Designing a nanobody against a Thermococcus chitonophagus peptidase

The starting design is a 118-residue nanobody (VHH) set against a peptidase S1 domain-containing protein from Thermococcus chitonophagus, possibly just one domain of it. Every structure and binding outcome here is a computed prediction, with no experiment behind it.

Target: MIGKRYSAEQPIGGRVYKVGRTTGETYGSIINKCVTLVVEYRKEEQLKYGYPPVAYFYCQMEANYYAADGDSGAPVFYSYRNVAAELYGIHVGVTKTGSSIYSPIDGIEKDLRITLDITGG

Starting design: QVQLVESGGGLVRPGGSLRLSCAASGSIDSDWEVGWYRQAPGKQRELVARILGERIWLYADSVKGRFTISRDNAKNAVYLQMNSLKPEDTAVYYCNAVNKGDGYENYWGQGTQVTVSS

Computed backbone of the complex, before any changes:
Amino acid sequence: MIGKRYSAEQPIGGRVYKVGRTTGETYGSIINKCVTLVVEYRKEEQLKYGYPPVAYFYCQMEANYYAADGDSGAPVFYSYRNVAAELYGIHVGVTKTGSSIYSPIDGIEKDLRITLDITGG
Amino acid sequence: QVQLVESGGGLVRPGGSLRLSCAASGSIDSDWEVGWYRQAPGKQRELVARILGERIWLYADSVKGRFTISRDNAKNAVYLQMNSLKPEDTAVYYCNAVNKGDGYENYWGQGTQVTVSS
């Protein structure tokens, strides 16, 4: 990683790459920007894992790269001919129709109230 | 084959509310992703809200907290409750239903006009 790009510089139609534990390196294009994901947890999940009844994940990105269970937390990035990369975000999950959702860096930094320092070398 | 027919659009003042309905002629069950999109004159169609699963929803940031998508599987219907409407919400609203089973299926309604103006 030689840097980061915030969601404003991640255009719809732009190429993105993901390196996941389960599916390895895959790629696709960004199809929707900055959407809010809402998840309602079952009572069992709340009791077993301590989850809230409802969770909100703001400003997520949707892309069509291939991913599977076990890829959550994978870096999502732009690649410069396999010699350099800029971090775009973190893979969250896959929809029923096969679209991938990732959390962009600006959403992560806002939620943690920090600025990630990602420098090559 | 599934046909989607939207209703409930109209003219409303800023701050008002509307409830859009989408009736499906064929069976759409919990395996289908359903949603609402909108298109204003001279702009590209954009996501408004989608139901990704039984307990998972997706909303455009511009409508979060104001719009609520829901579905009633017994009635083969999808709804969009729109509150605190703004002039920027003026558009044709389209219902969409998608299933990526063996024979990929993607259906769109013909749209219903929503106009928010003083």

Numbering is sequential along each chain, not an antibody scheme, and residues belong to the binder unless marked as the target's.

CDR2 lies along a target strand, with R55, W57 and Y59 forming backbone hydrogen bonds to target E40, V38 and T36. Between them, I56 rests on target V39, and L58 on target V35 and L37. S30 and E33 in CDR1 and V98 and K100 in CDR3 meet the target loop holding K96 and T97. Each variant is made from, and compared with, the working design, meaning the best so far.

1. What does K100→L do in CDR3? Result: The variant is expected to be a weaker binder. K100 lies against target T97 and hydrogen-bonds to its backbone, whereas the leucine variant cannot be placed reliably. A purely hydrophobic side chain may suit this polar loop poorly.

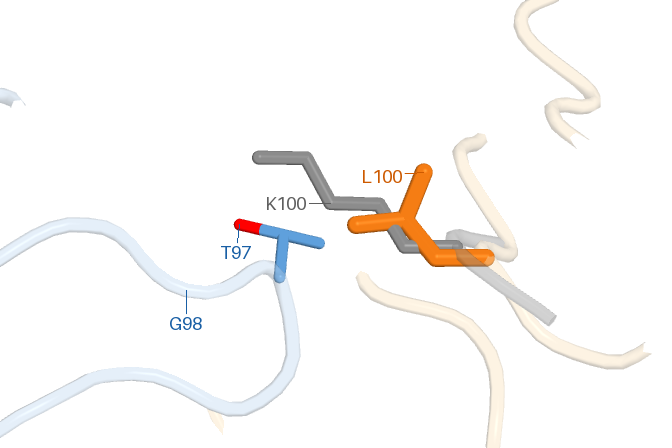
K100→L near target T97 and G98, laid onto the earlier pose, with the old side chain gray, the new one orange and target residues blue. Here and below, any dashes link polar atoms that lie close in one sampled model; some don't hold up in repeat predictions, and the text doesn't count them.

2. How does I56→W fare in CDR2? Result: It is predicted to bind more tightly and becomes the working design. Isoleucine touches target V39, while tryptophan reaches target L37 as well. Covering more of the hydrophobic strand may account for the gain.

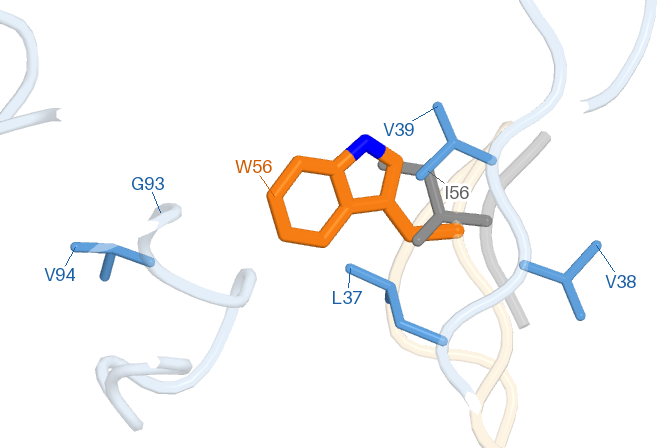
I56→W with target L37, V38 and V39.

3. What follows from W57→L, next door? Result: Predicted binding is weaker. W57 pairs with the backbone of target V38 and lies over target V38 and E40. With leucine the binder's position becomes uncertain, perhaps because the smaller side chain cannot span both residues.

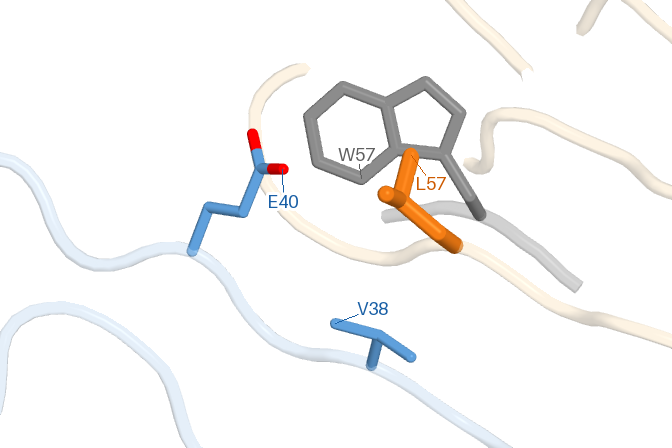
W57→L with target V38 and E40.

4. What about R55→W in CDR2? Result: This is expected to be a far weaker binder. In the working design, R55 pairs with the backbone of target E40 and forms a salt bridge to its side chain, despite the like charge of target R42 nearby. Tryptophan cannot form that bridge, a plausible reason why no dependable pose emerges.

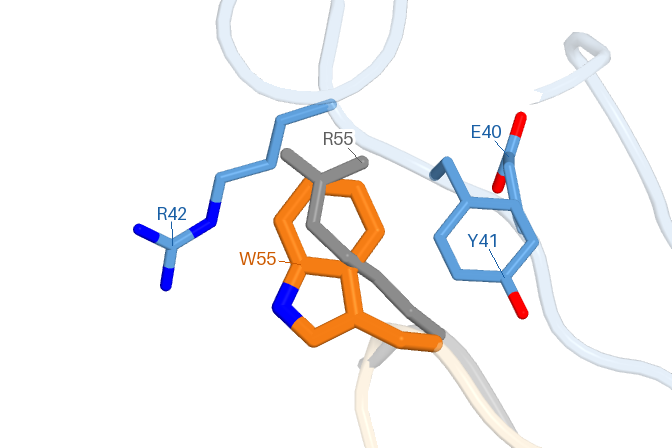
R55→W with target E40, Y41 and R42.

5. How does CDR2 take L58→Q? Result: The variant is predicted to bind much more weakly. Leucine sits on target V35 and L37, and glutamine leaves the complex without a trustworthy arrangement. Its polar amide is probably a poor match for that hydrophobic patch.

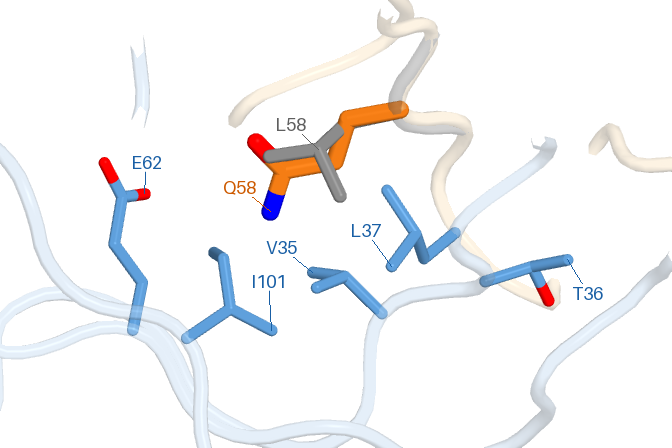
L58→Q, laid onto the earlier pose, with target V35, L37, E62 and I101.

6. What happens with K100→N? Result: Predicted binding is about the same, so lysine stays. Asparagine gives up the hydrogen bond to target T97 and only grazes target K96 and T97. Elsewhere, S30 gains a backbone hydrogen bond to target K96, and L58 loses touch with target V35. Taken with the leucine variant, this suggests that polarity matters more here than the lysine's particular bond.

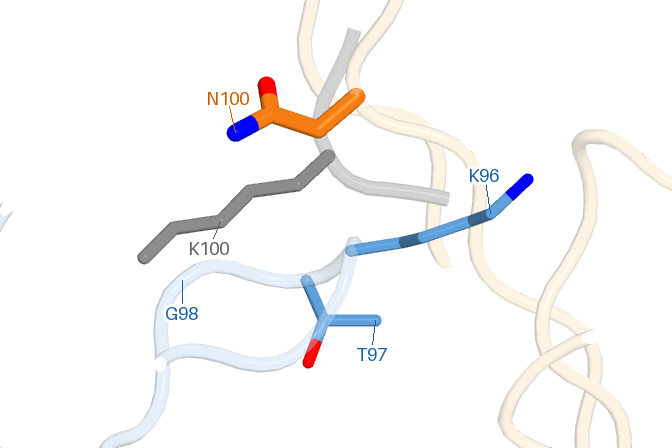
K100→N with target K96, T97 and G98.

7. What does W56→Q do? Result: It is expected to be a stronger binder and takes over as the working design. Glutamine gives up the tryptophan's contact with target L37 but keeps target V39, touches target I118, and hydrogen-bonds to the backbone of target D117 and I118. These bonds seem to outweigh the losses, which also include E33's hydrogen bond to target T95 and L58's contact with target V35.

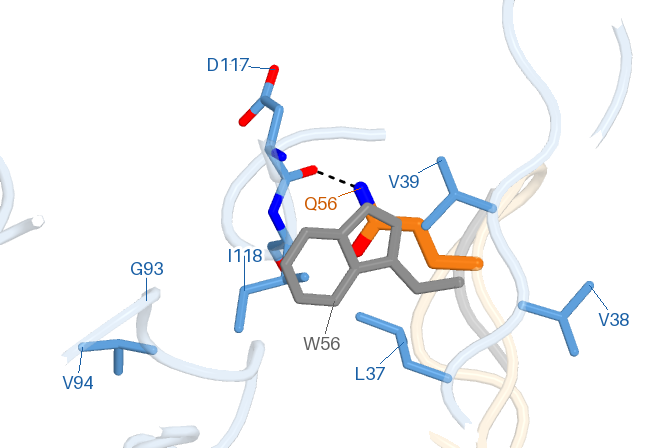
W56→Q with target L37, V39, D117 and I118.

8. What comes of G53→D in CDR2? Result: Predicted binding hardly changes, and the edit is not kept. Glycine and aspartate both just brush target K96, so the added charge finds no salt bridge. E33 regains its hydrogen bond to target T95 and Y104 meets target T97, without a net benefit.

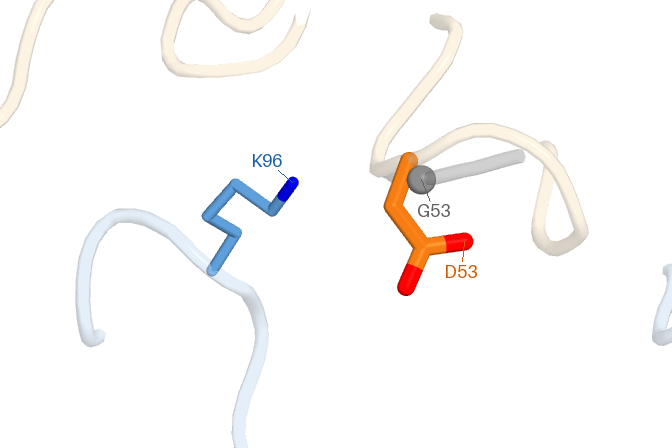
G53→D with target K96.

9. How does S30→Y play out in CDR1? Result: The variant is expected to bind about as well, and serine remains. Both residues hydrogen-bond to target K96 through their own backbone, which likely explains why the side chain matters little.

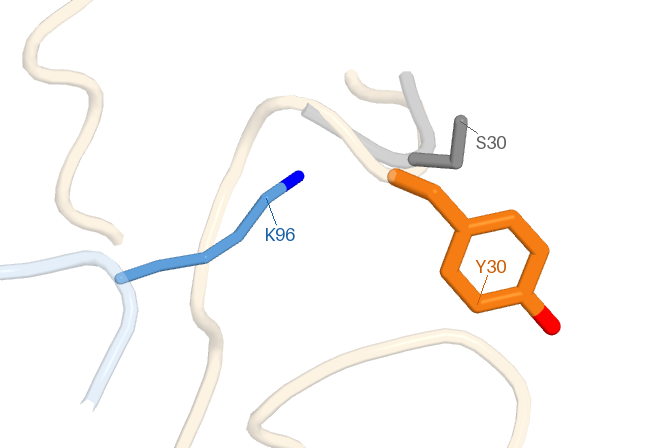
S30→Y with target K96.

10. What is the effect of Q56→F? Result: Much weaker binding is predicted. Phenylalanine keeps target V39 but loses the contact with target I118 and the hydrogen bonds to the target backbone. L47 gains target V35, and R55 trades its salt bridge with target E40 for one with target E45 and a hydrogen bond to the target E40 backbone. Since phenylalanine also misses target L37, which tryptophan reaches, an aromatic ring alone appears insufficient.

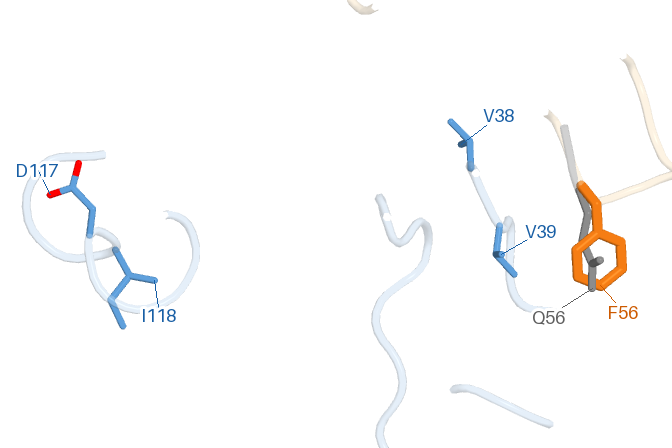
Q56→F with target V39, D117 and I118.

11. What does D31→N do in CDR1? Result: Expected binding is essentially unchanged, so aspartate stays. Either residue only skims target K96, and the charge seems to count for little at this edge of the interface.

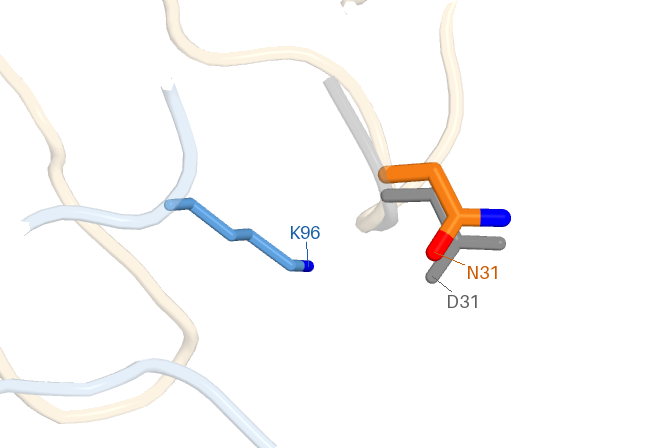
D31→N with target K96.

12. How does Y59→Q fare in CDR2? Result: This variant is predicted to bind more weakly. Like tyrosine, glutamine pairs with the backbone of target T36 and touches target V38. It adds side-chain contact with target T36, while L47 and L58 gain target V35. The local contacts do not explain the decline, but the cost may lie farther off, where R50 loses its salt bridge to target E62 and R55 its bridge to target E40.

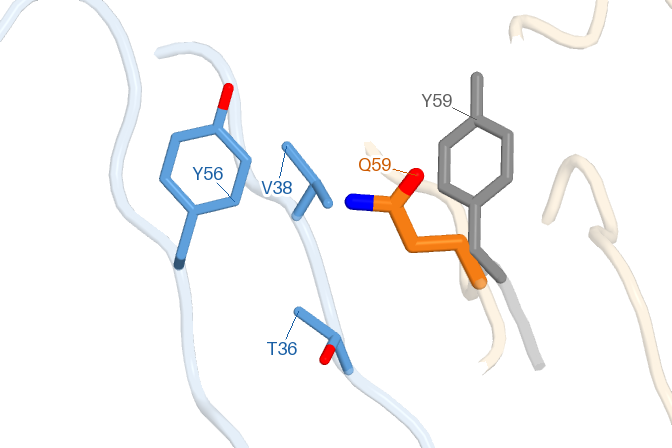
Y59→Q with target T36, V38 and Y56.

13. What about L58→Y? Result: A far weaker binder is expected. Leucine rests on target L37 in the working design, while the tyrosine variant has no convincing placement. The large ring and its polar hydroxyl may be hard to accommodate there.

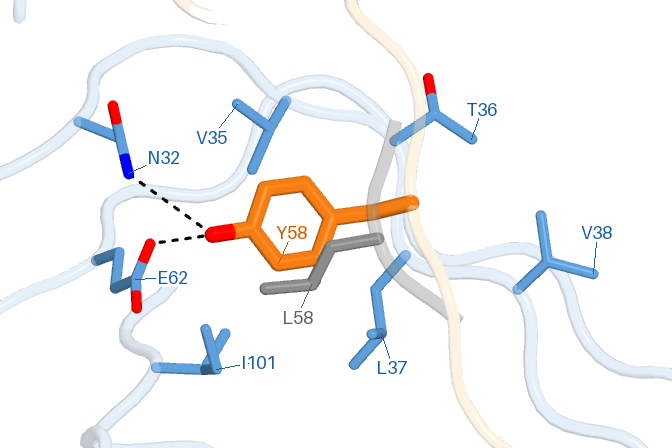
L58→Y with target N32, V35, L37, E62 and I101.

14. And L58→V? Result: It is predicted to bind more weakly. Valine touches target V35 instead of target L37, and K100 gains a hydrogen bond to the backbone of target T97. Valine is hydrophobic too, but apparently too short to do leucine's job.

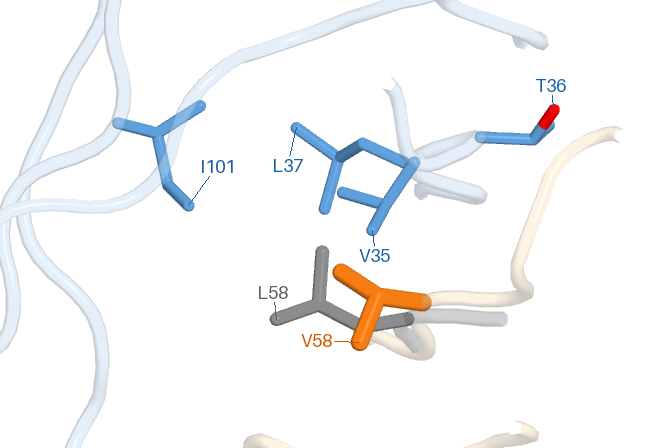
L58→V with target V35, L37 and I101.

15. What happens with Y59→N? Result: The variant is expected to be a weaker binder. The backbone pairing with target T36 survives, but the contact with target V38 disappears, as does R55's salt bridge to target E40. Both amides tried here lose that bridge, so the tyrosine ring may help hold CDR2 in position.

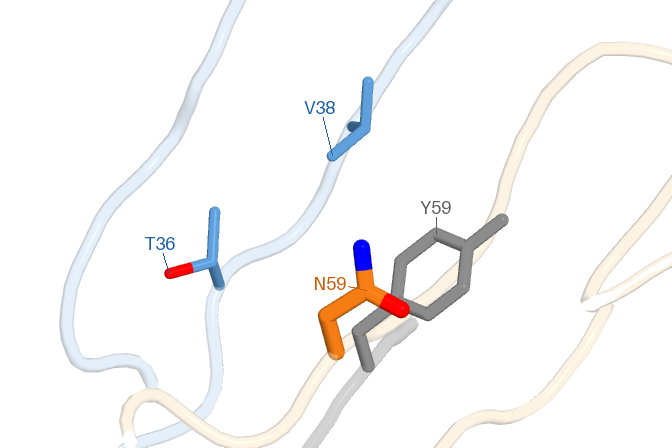
Y59→N with target T36 and V38.

16. How does L58→F turn out? Result: Predicted binding weakens. Phenylalanine keeps leucine's contact with target L37 and adds target V35, E62 and I101, so lost contact cannot be the reason. The ring may crowd the site. Across this position, the hydrophobic replacements cost less than those bearing polar groups, but none matches leucine.

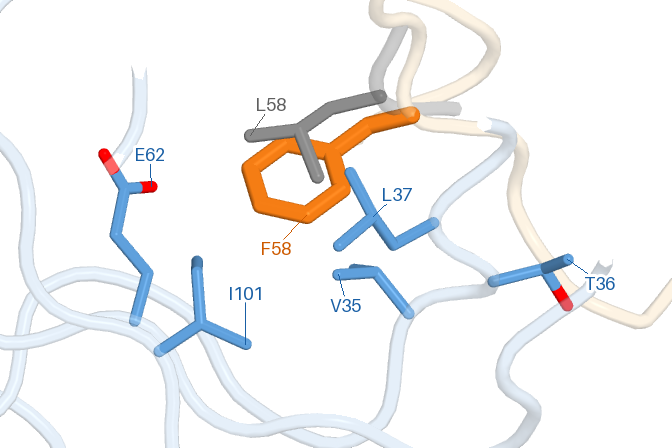
L58→F with target V35, L37, E62 and I101.

17. What follows from R55→P? Result: The variant is predicted to bind far more weakly. Arginine contacts target E40 and R42, while proline leaves the pose unresolved. Like tryptophan, proline cannot make the salt bridge to target E40, and it also lacks the backbone NH that strand pairing can use.

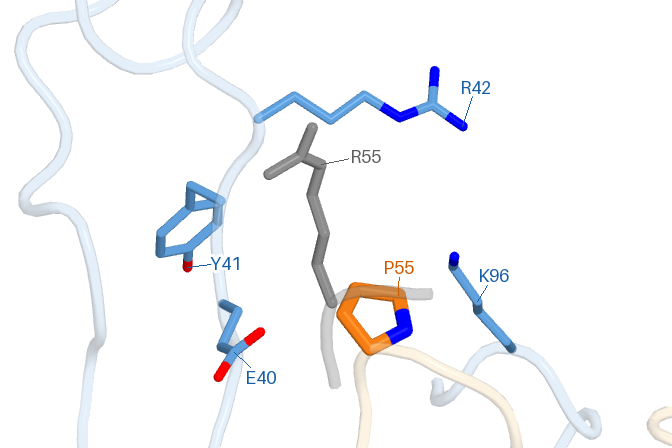
R55→P with target E40, Y41, R42 and K96.

18. What does E33→K do in CDR1? Result: It is expected to be a far stronger binder and becomes the working design. Glutamate hydrogen-bonds to target T97, whereas lysine lies against target T97 and S99 and hydrogen-bonds to the latter. Y37 gains a hydrogen bond to target N32, L47 meets target V35 and L52 meets target E62, while D61 leaves target C34. Reversing the charge near the acidic target E62 may help the binder settle, although K33 forms no salt bridge with it.

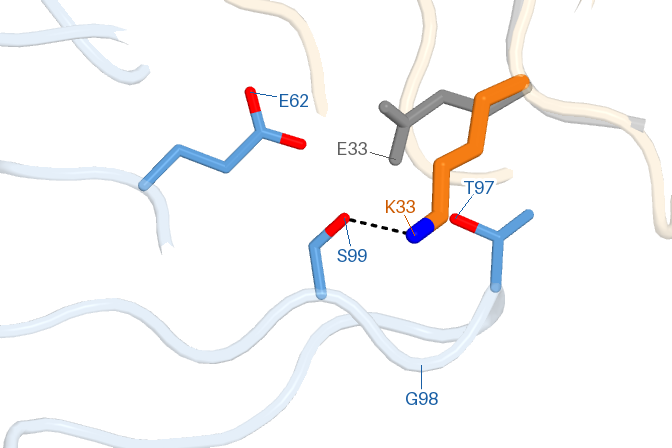
E33→K with target E62, T97, G98 and S99, the old binder laid onto the new pose.

The best design overall carries E33→K and I56→Q, the latter reached by way of tryptophan. It is predicted to bind far more tightly than the start, and its interface is modelled with confidence. In this pose, Q56 touches target T95 and hydrogen-bonds to the backbone of target K96 and I118.

Final design: QVQLVESGGGLVRPGGSLRLSCAASGSIDSDWKVGWYRQAPGKQRELVARILGERQWLYADSVKGRFTISRDNAKNAVYLQMNSLKPEDTAVYYCNAVNKGDGYENYWGQGTQVTVSS

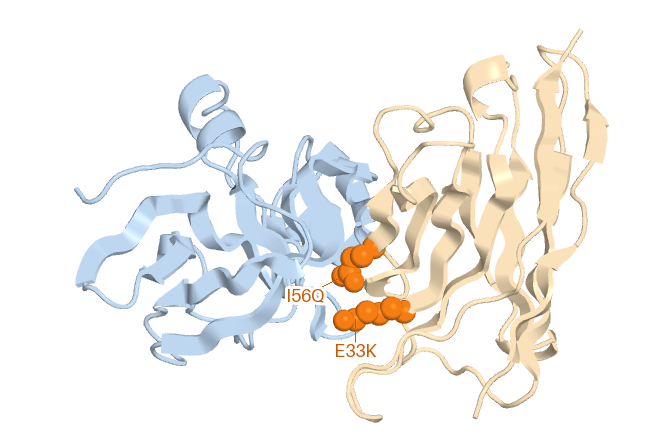
The final complex, with the target pale blue, the binder pale orange and the side chains that differ from the start as orange spheres.

For this target, the predictions favor a CDR2 that pairs with the target strand from T36 to E40. Along it they prefer arginine at 55 for target E40, glutamine at 56 to reach the target backbone around I118, tryptophan at 57 and tyrosine at 59 over target V38, and leucine at 58 on target V35 and L37. In CDR1, they strongly favor lysine over glutamate at 33, beside target T97 and S99. Positions 30, 31 and 53 tolerate the edits tried, and 100 accepts either lysine or asparagine.

The predictions argue against tryptophan or proline at 55, phenylalanine at 56, smaller side chains at 57 or 59, polar, shorter or aromatic ones at 58, and leucine at 100. Matching each side chain's shape and polarity to its patch of target appears to matter more than simply adding contact.